# Shaping a minibinder for cytochrome c

Our target was cytochrome c from Dasania.

Target sequence: MRHITRTLLGFTALVVSLQSFADSKDPNLDLIHARQGEMELRSYFLGPLVAMAKGDTPYNAETAASFSKSLQLLNGLDMDRAWSPGTANDKYEGKTKALPKIWNTYPEIGKYGEKYEAAVDALAGSAGNGLNELRANLGDVGKACKACHDDFTAKK

Starting binder: MSDEEREAFRRYMLERLREALENGDDDAASDLFFFFFAFALANGDGEVDEEDNELFRQAMRHFMTQF

Folding the sequences together gives this model.
Amino acid sequence: MRHITRTLLGFTALVVSLQSFADSKDPNLDLIHARQGEMELRSYFLGPLVAMAKGDTPYNAETAASFSKSLQLLNGLDMDRAWSPGTANDKYEGKTKALPKIWNTYPEIGKYGEKYEAAVDALAGSAGNGLNELRANLGDVGKACKACHDDFTAKK
Amino acid sequence: MSDEEREAFRRYMLERLREALENGDDDAASDLFFFFFAFALANGDGEVDEEDNELFRQAMRHFMTQF
């Protein structure tokens, strides 16, 4: 009797703990964090490229080629699910600045993604060919970043 | 635009970005960051500038991860 009762209490406590843990987790926050994580990686690989383009660090062709190629490889990630309906700032204020417009005007954001990916492809093909080619192609990447952020993120 | 004018413009834009960040004017800082990134990647002065690099890297990380 006492051993059976202890075993049942142990299983009940485990089930309650797992249920409480699952109830505290919002899967939409995982999606928001995933797309923000991709943006973190974009920032990381862009950092040395921008520093060289600004003249803040010396141009290095090997670093420019390597970091621009790494940036390009991010275009192949399966990220579409991280951009799910119901993850905008109207429901997740303080967690994201993504506007409901992304989904209310879908698929318009796809054109912005295509321009970004094309600019990154051109950058990866040319960044190792000299500072002037790095500057020109990185400017086009910057324009694509700006265009999407201007139209699809909250300003205030 | 001459090399001197491009370098002066670059420094002007970075100073405006620094001021906006120090004042907590996040909207102005975001606009300045994305404008610089899109249109003002200018010729450098040929000298390494670690303070400007760090400022811009922190701004880029902050404003690019808003989605």
């Amino acid at each position: 009797m006492r051993h059976i009762t202890r075993t049942l209490l142990g299983f009940t406590a485990l089930v309650v703990s797992l249920q409480s843990f699952a109830d505290s987790k919002d899967p939409n926050l995982d999606l928001i964090h995933a797309r923000q994580g991709e943006m973190e990686l974009r920032s990381y690989f862009l950092g040395p490229l921008v520093a060289m383009a600004k003249g803040d660090t010396p141009y290095n062709a090997e670093t420019a080629a390597s970091f621009s190629k790494s940036l390009q490889l991010l275009n192949g990630l399966d990220m579409d699910r991280a951009w799910s309906p119901g993850t905008a700032n109207d429901k997740y204020e303080g967690k994201t600045k993504a506007l409901p417009k992304i989904w209310n005007t879908y698929p318009e954001i796809g054109k912005y993604g295509e321009k970004y990916e094309a600019a990154v492809d051109a950058l990866a093909g040319s960044a190792g060919n000299g500072l002037n080619e790095l500057r020109a192609n990185l400017g086009d990447v910057g324009k694509a970043c700006k265009a999407c952020h201007d139209d699809f993120t909250a300003k205030k | 635009m001459s090399d001197e004018e491009r370098e002066a413009f670059r420094r002007y834009m970075l100073e405006r970005l620094r001021e906006a960040l120090e004042n907590g004017d996040d909207d102005a800082a975001s606009d300045l960051f994305f404008f610089f990134f899109a249109f003002a990647l200018a010729n450098g002065d040929g000298e390494v500038d670690e303070e400007d690099n760090e400022l811009f890297r922190q701004a880029m990380r902050h404003f690019m991860t808003q989605f």

Every structure here was modelled, and every binding outcome was predicted from those models rather than measured.

## The two contacting helices

We began with F39E and T65Q, which sharply reduced predicted binding relative to the starting design, our first reference. In the binder's second helix, F39 had rested against target K143 and K146; glutamate only grazed K143, despite its complementary charge. In the third helix, T65 had fitted against target M39 and E40, which glutamine merely brushed. Looser packing at either site could explain the result, and neither mutation was kept.

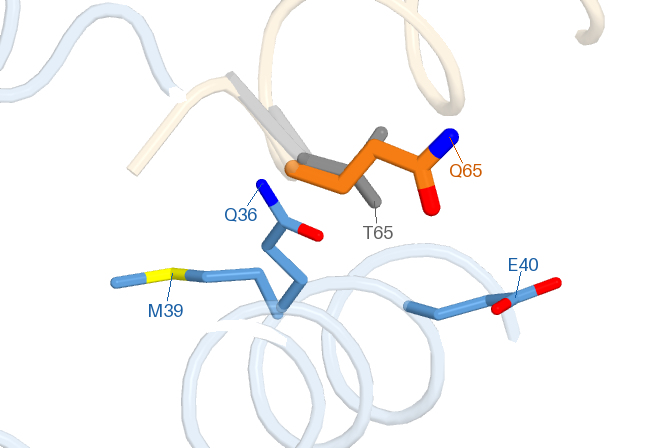
T65Q beside target Q36, M39 and E40, with the old side chain gray, the new one orange and target residues blue. Throughout, dashed lines are the polar contacts of just the one model drawn; the discussion ignores those that don't recur across predictions.

The next candidate paired A38F with N53M, and predicted binding improved. On helix 2, the larger phenylalanine kept target K143 and traded K146 for G139 and G142. Glycines leave a helix's backbone exposed, plausibly making room for a flat ring. On helix 3, methionine lay against target D56, as asparagine had. Binder A40 and D45 also gained contact with target K54, although binder D31 lost its salt bridge to target K155. The pair shared the credit and entered the reference.

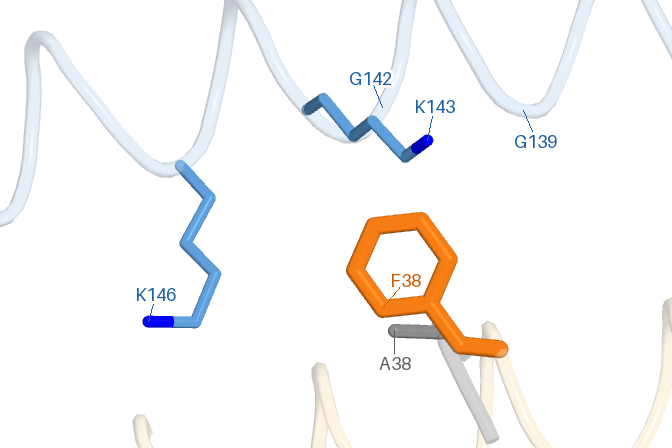
A38F near target G139, G142, K143 and K146, with the old binder laid onto the new pose.

With F37V and M64V, predicted binding fell steeply. Binder F37 had covered target V50 and G142, while binder M64 had reached target M39, R42, S43 and C145. Valine is shorter than either and less suited to helices, but this candidate could not be placed reliably on the target, so the cause remained a guess. The reference stood.

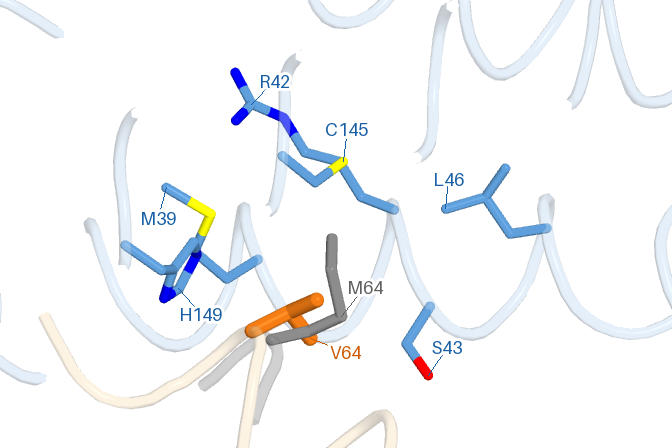
M64V among target M39, R42, S43, L46, C145 and H149.

## The loop beside target K54

Then came G44P and D45N, in the loop joining those helices, and they improved predicted binding. Glycine had only skimmed target K54; proline settled against both K54 and R135, and may have stiffened the loop. Asparagine kept the backbone hydrogen bond to K54. It gave up aspartate's packing and salt bridge, but also removed a negative charge from beside target D56. Either mutation could have helped, and both were carried forward.

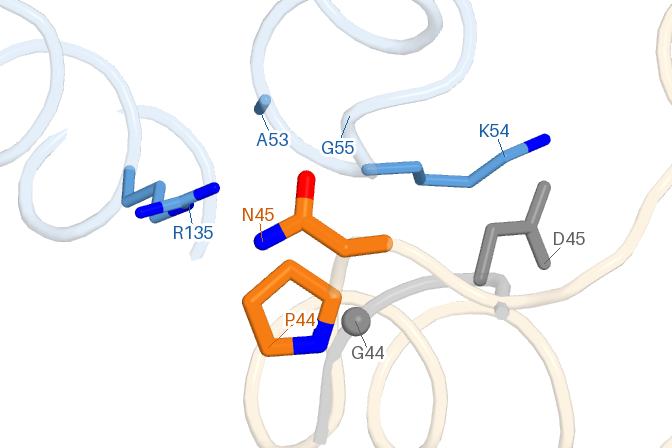
G44P and D45N near target A53, K54, G55 and R135, with the old binder laid onto the new pose.

Two tyrosines, F36Y and G46Y, reduced predicted binding. Binder position 36 still only grazed target K54, while loop position 46 lost its faint touch on that lysine. Such small contact changes did not explain the decline. We kept the reference.

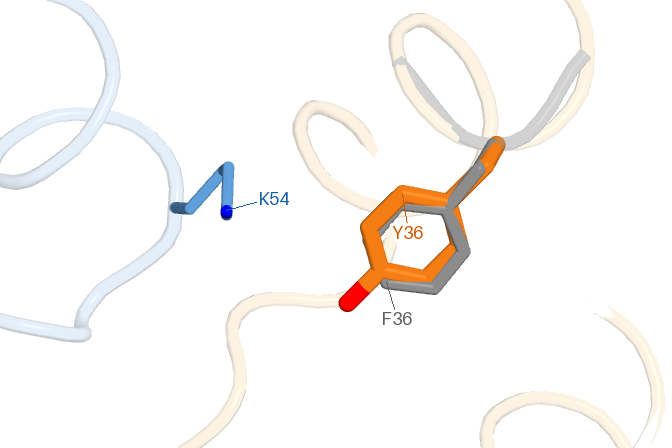
F36Y beside target K54.

What about D26E with P44Q? Predicted binding was greatly reduced, and both were dropped. At the start of helix 2, glutamate preserved the salt bridge to target K97. In the loop, however, glutamine replaced none of proline's packing against target K54 and R135, and binder F38 slipped off target G142 and K143. That made the loop mutation the likelier cause.

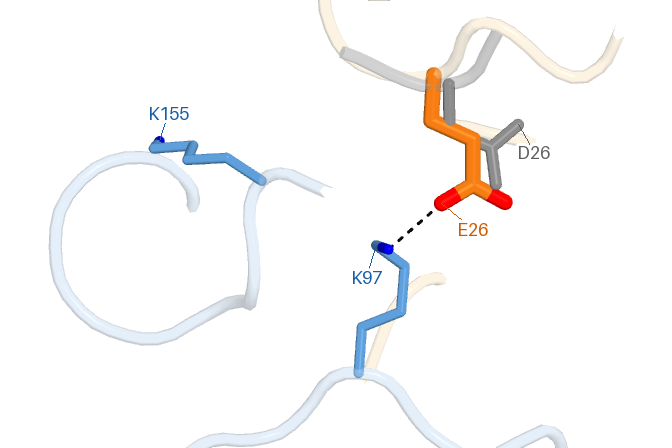
D26E near target K97 and K155.

Combining F34V with P44G also cut predicted binding sharply. On helix 2, valine retained target K146 but no longer reached C145. Glycine left only a glancing contact with target K54, where proline had engaged both K54 and R135. This candidate alone could not separate the two losses, and the reference remained.

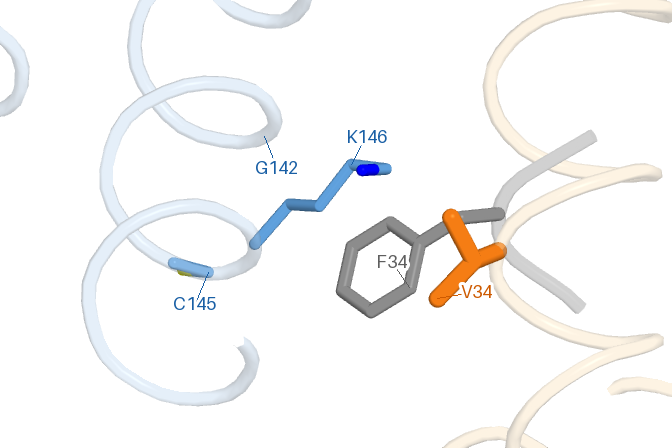
F34V near target G142, C145 and K146.

F34K and N45Y brought another large reduction in predicted binding. The new lysine formed a salt bridge with target D150 but lost C145. Tyrosine lost the backbone hydrogen bond to target K54, and binder A40 and P44 came away from that residue too. Apparently the added charge pair could not make up for these losses, and we set the candidate aside.

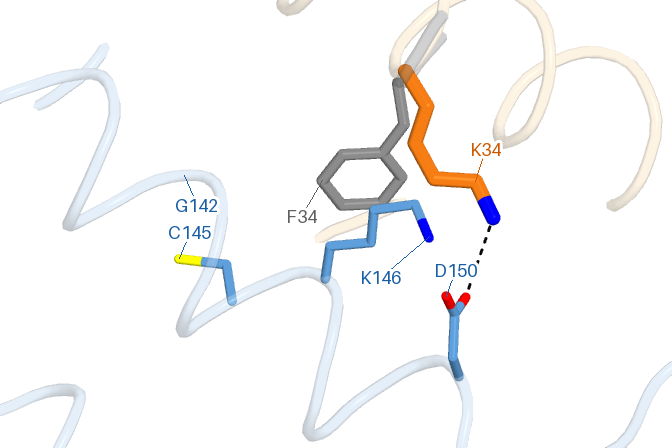
F34K near target G142, C145, K146 and D150.

For F37L with P44V, predicted binding dropped far below the reference, which stayed in place. The mutations removed the ring lying on target V50 and G142 and the proline lying on target K54 and R135. Both replacements were hydrophobic, suggesting that shape mattered, though no dependable bound structure emerged to show how.

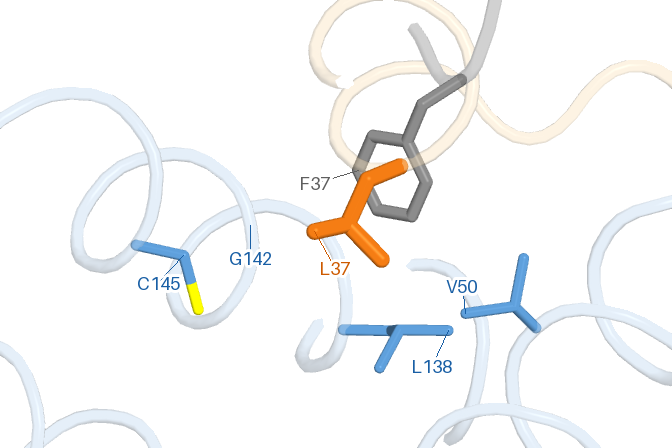
F37L among target V50, L138, G142 and C145.

## The binder's tail

P44E and F67Q together reduced predicted binding severely. The binder's terminal F67 had nestled among target M39, W83, A98, I102, C148, H149, F152 and T153. Polar glutamine would seem a poor match for that largely hydrophobic pocket. But the loop proline had gone too, and the candidate's placement was uncertain, so we could not divide the blame. Neither mutation was retained.

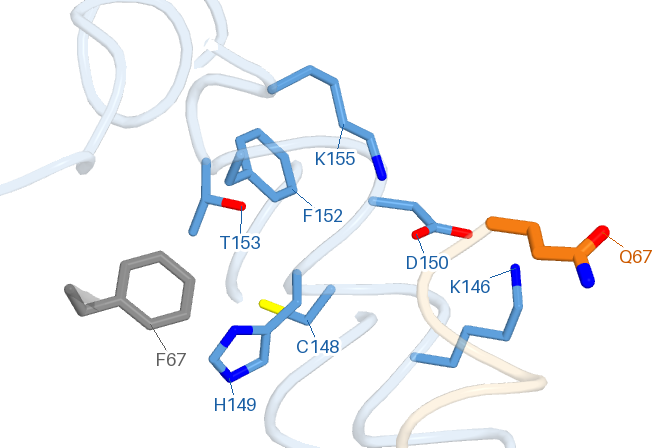
F67Q near target C148, H149, F152 and T153, with the variant laid onto the earlier design's pose.

The following candidate carried R10K and Q66A, and its predicted binding was reduced. Neither arginine nor lysine at position 10, in the binder's first helix, made lasting contact with the target. In the tail, alanine preserved the packing and backbone hydrogen bond with target K97 and even added T153. The contacts offered no clear explanation, and the reference held.

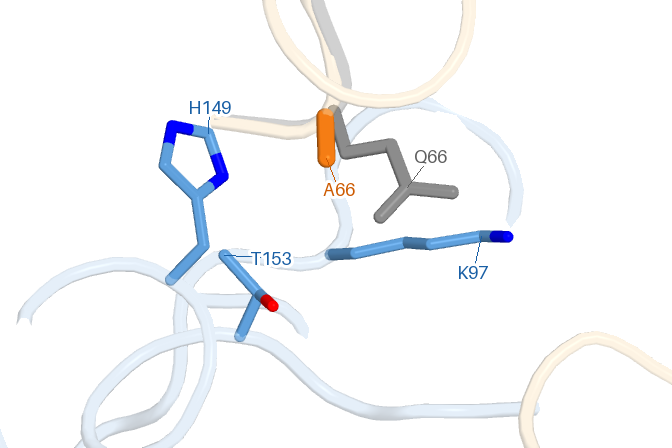
Q66A near target K97, H149 and T153.

## Helix 3 and its neighbours

With L41E and R61L, we saw a steep reduction in predicted binding. Binder L41 had sat against target A53 and L138, a nonpolar patch that glutamate left, and the neighbouring loop lost its hold on target K54 and R135. On helix 3, leucine kept the backbone hydrogen bond to target S43 but could not reproduce arginine's salt bridge with E40. Each mutation plausibly mismatched its surroundings, and both were discarded.

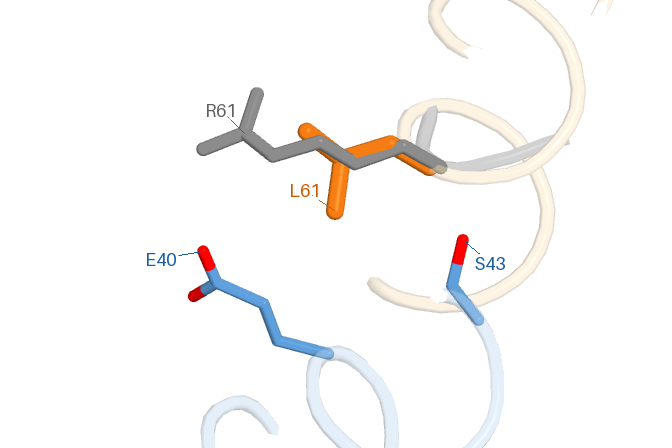
R61L beside target E40 and S43.

A40P plus M64R left predicted binding much reduced and the reference as it was. Binder A40 had touched target K54, and binder M64 had lain across target M39, R42 and S43. Proline may have distorted helix 2, and arginine may have been repelled by R42, but there was no trustworthy model of the complex to check.

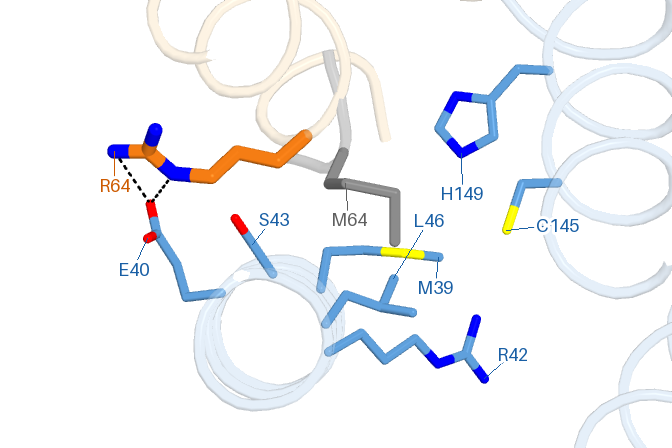
M64R among target M39, E40, R42, S43, L46, C145 and H149.

Next were G46E and M60F, which strongly reduced predicted binding. On helix 3, phenylalanine met target L46, as methionine had. Glutamate in the loop found no stable partner, while binder L41 lost target A53 and binder P44 lost target K54. A new hydrogen bond from binder N45 to target D56 apparently did not compensate. Perhaps the loop needed glycine's flexibility, which would also fit G46Y. We kept neither mutation.

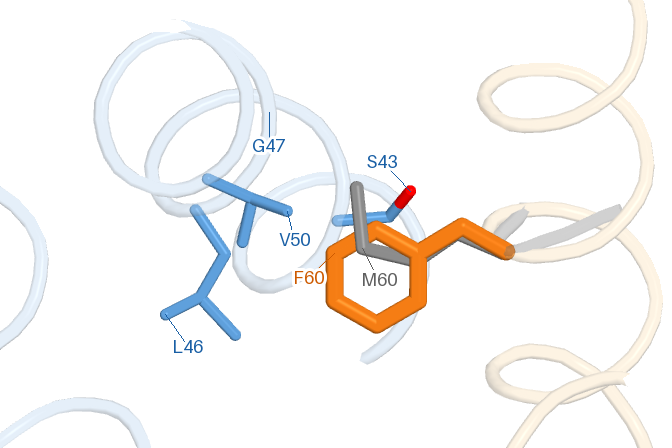
M60F near target S43, L46, G47 and V50.

F34V returned alongside F63Y, and predicted binding improved, giving us a new reference. Valine again kept target K146 and lost C145, while tyrosine on helix 3 preserved the ring contact with target H149. Nearby, binder Q66 gained a hydrogen bond to H149. Binder D27 gained a salt bridge to target K97 and contact with K156, though it had also done so in the earlier F34V candidate. The comparison suggested that losing P44 had driven that earlier decline, without establishing that valine itself helped.

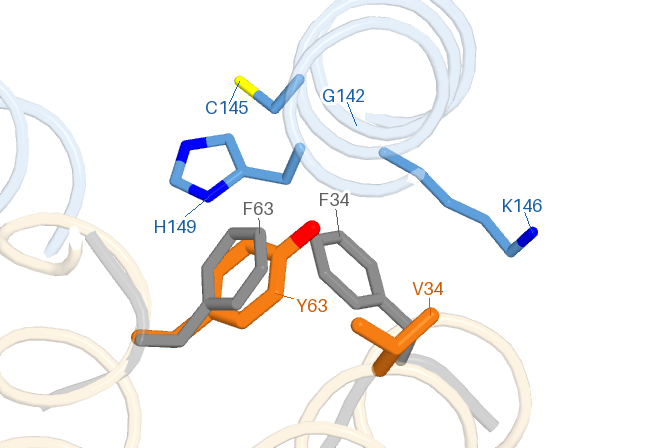
F34V and F63Y near target G142, C145, K146 and H149.

Pairing M64R with T65K reduced predicted binding drastically, so the reference was retained. Binder M64 had contacted target M39, R42, S43 and C145, and binder T65 had contacted target M39 and E40. As with the previous M64R candidate, no convincing bound arrangement appeared. Long, positively charged side chains may have fitted poorly around M39 and R42, even with acidic E40 nearby.

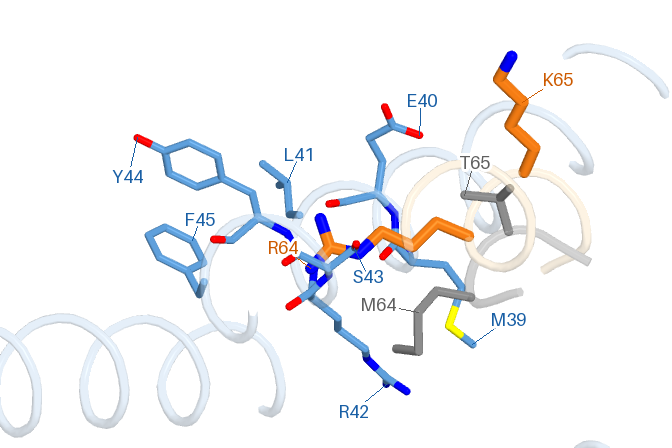
M64R and T65K near target M39, E40, R42 and S43, with the variant laid onto the earlier design's pose.

## The whole interface

The best design carried F34V, A38F, G44P, D45N, N53M and F63Y, and its predicted binding was greatly improved over the start, with a confidently modelled interface.

Final binder: MSDEEREAFRRYMLERLREALENGDDDAASDLFVFFFFFALANPNGEVDEEDMELFRQAMRHYMTQF

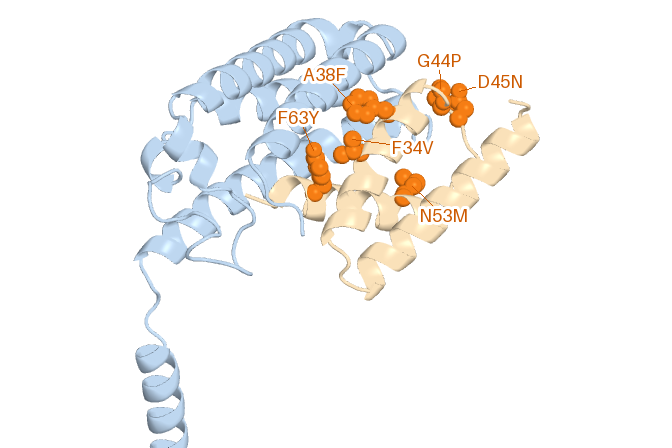
The final complex, with the target pale blue, the binder pale orange and side chains that differ from the start as orange spheres.

So what did this target want? Because the mutations came in pairs, each preference remained an inference. The predictions favored a hydrophobic binder face: aromatic F37 and F38 over target G142, L41 against target A53 and L138, flexible M64 beside target M39, and aromatic F67 in the pocket containing target W83 and F152. They also favored a loop holding target K54, with proline at binder position 44, a backbone hydrogen bond from N45, and glycine at 46.

At the edges, the favored design paired binder R61 with target E40, binder D27 with target K97, and the ring of binder Y63 with target H149, while position 34 tolerated a smaller hydrophobic residue. The predictions argued against shrinking the central side chains, replacing the loop's proline, or trading hydrophobic packing for charge, even where an opposite charge lay close by.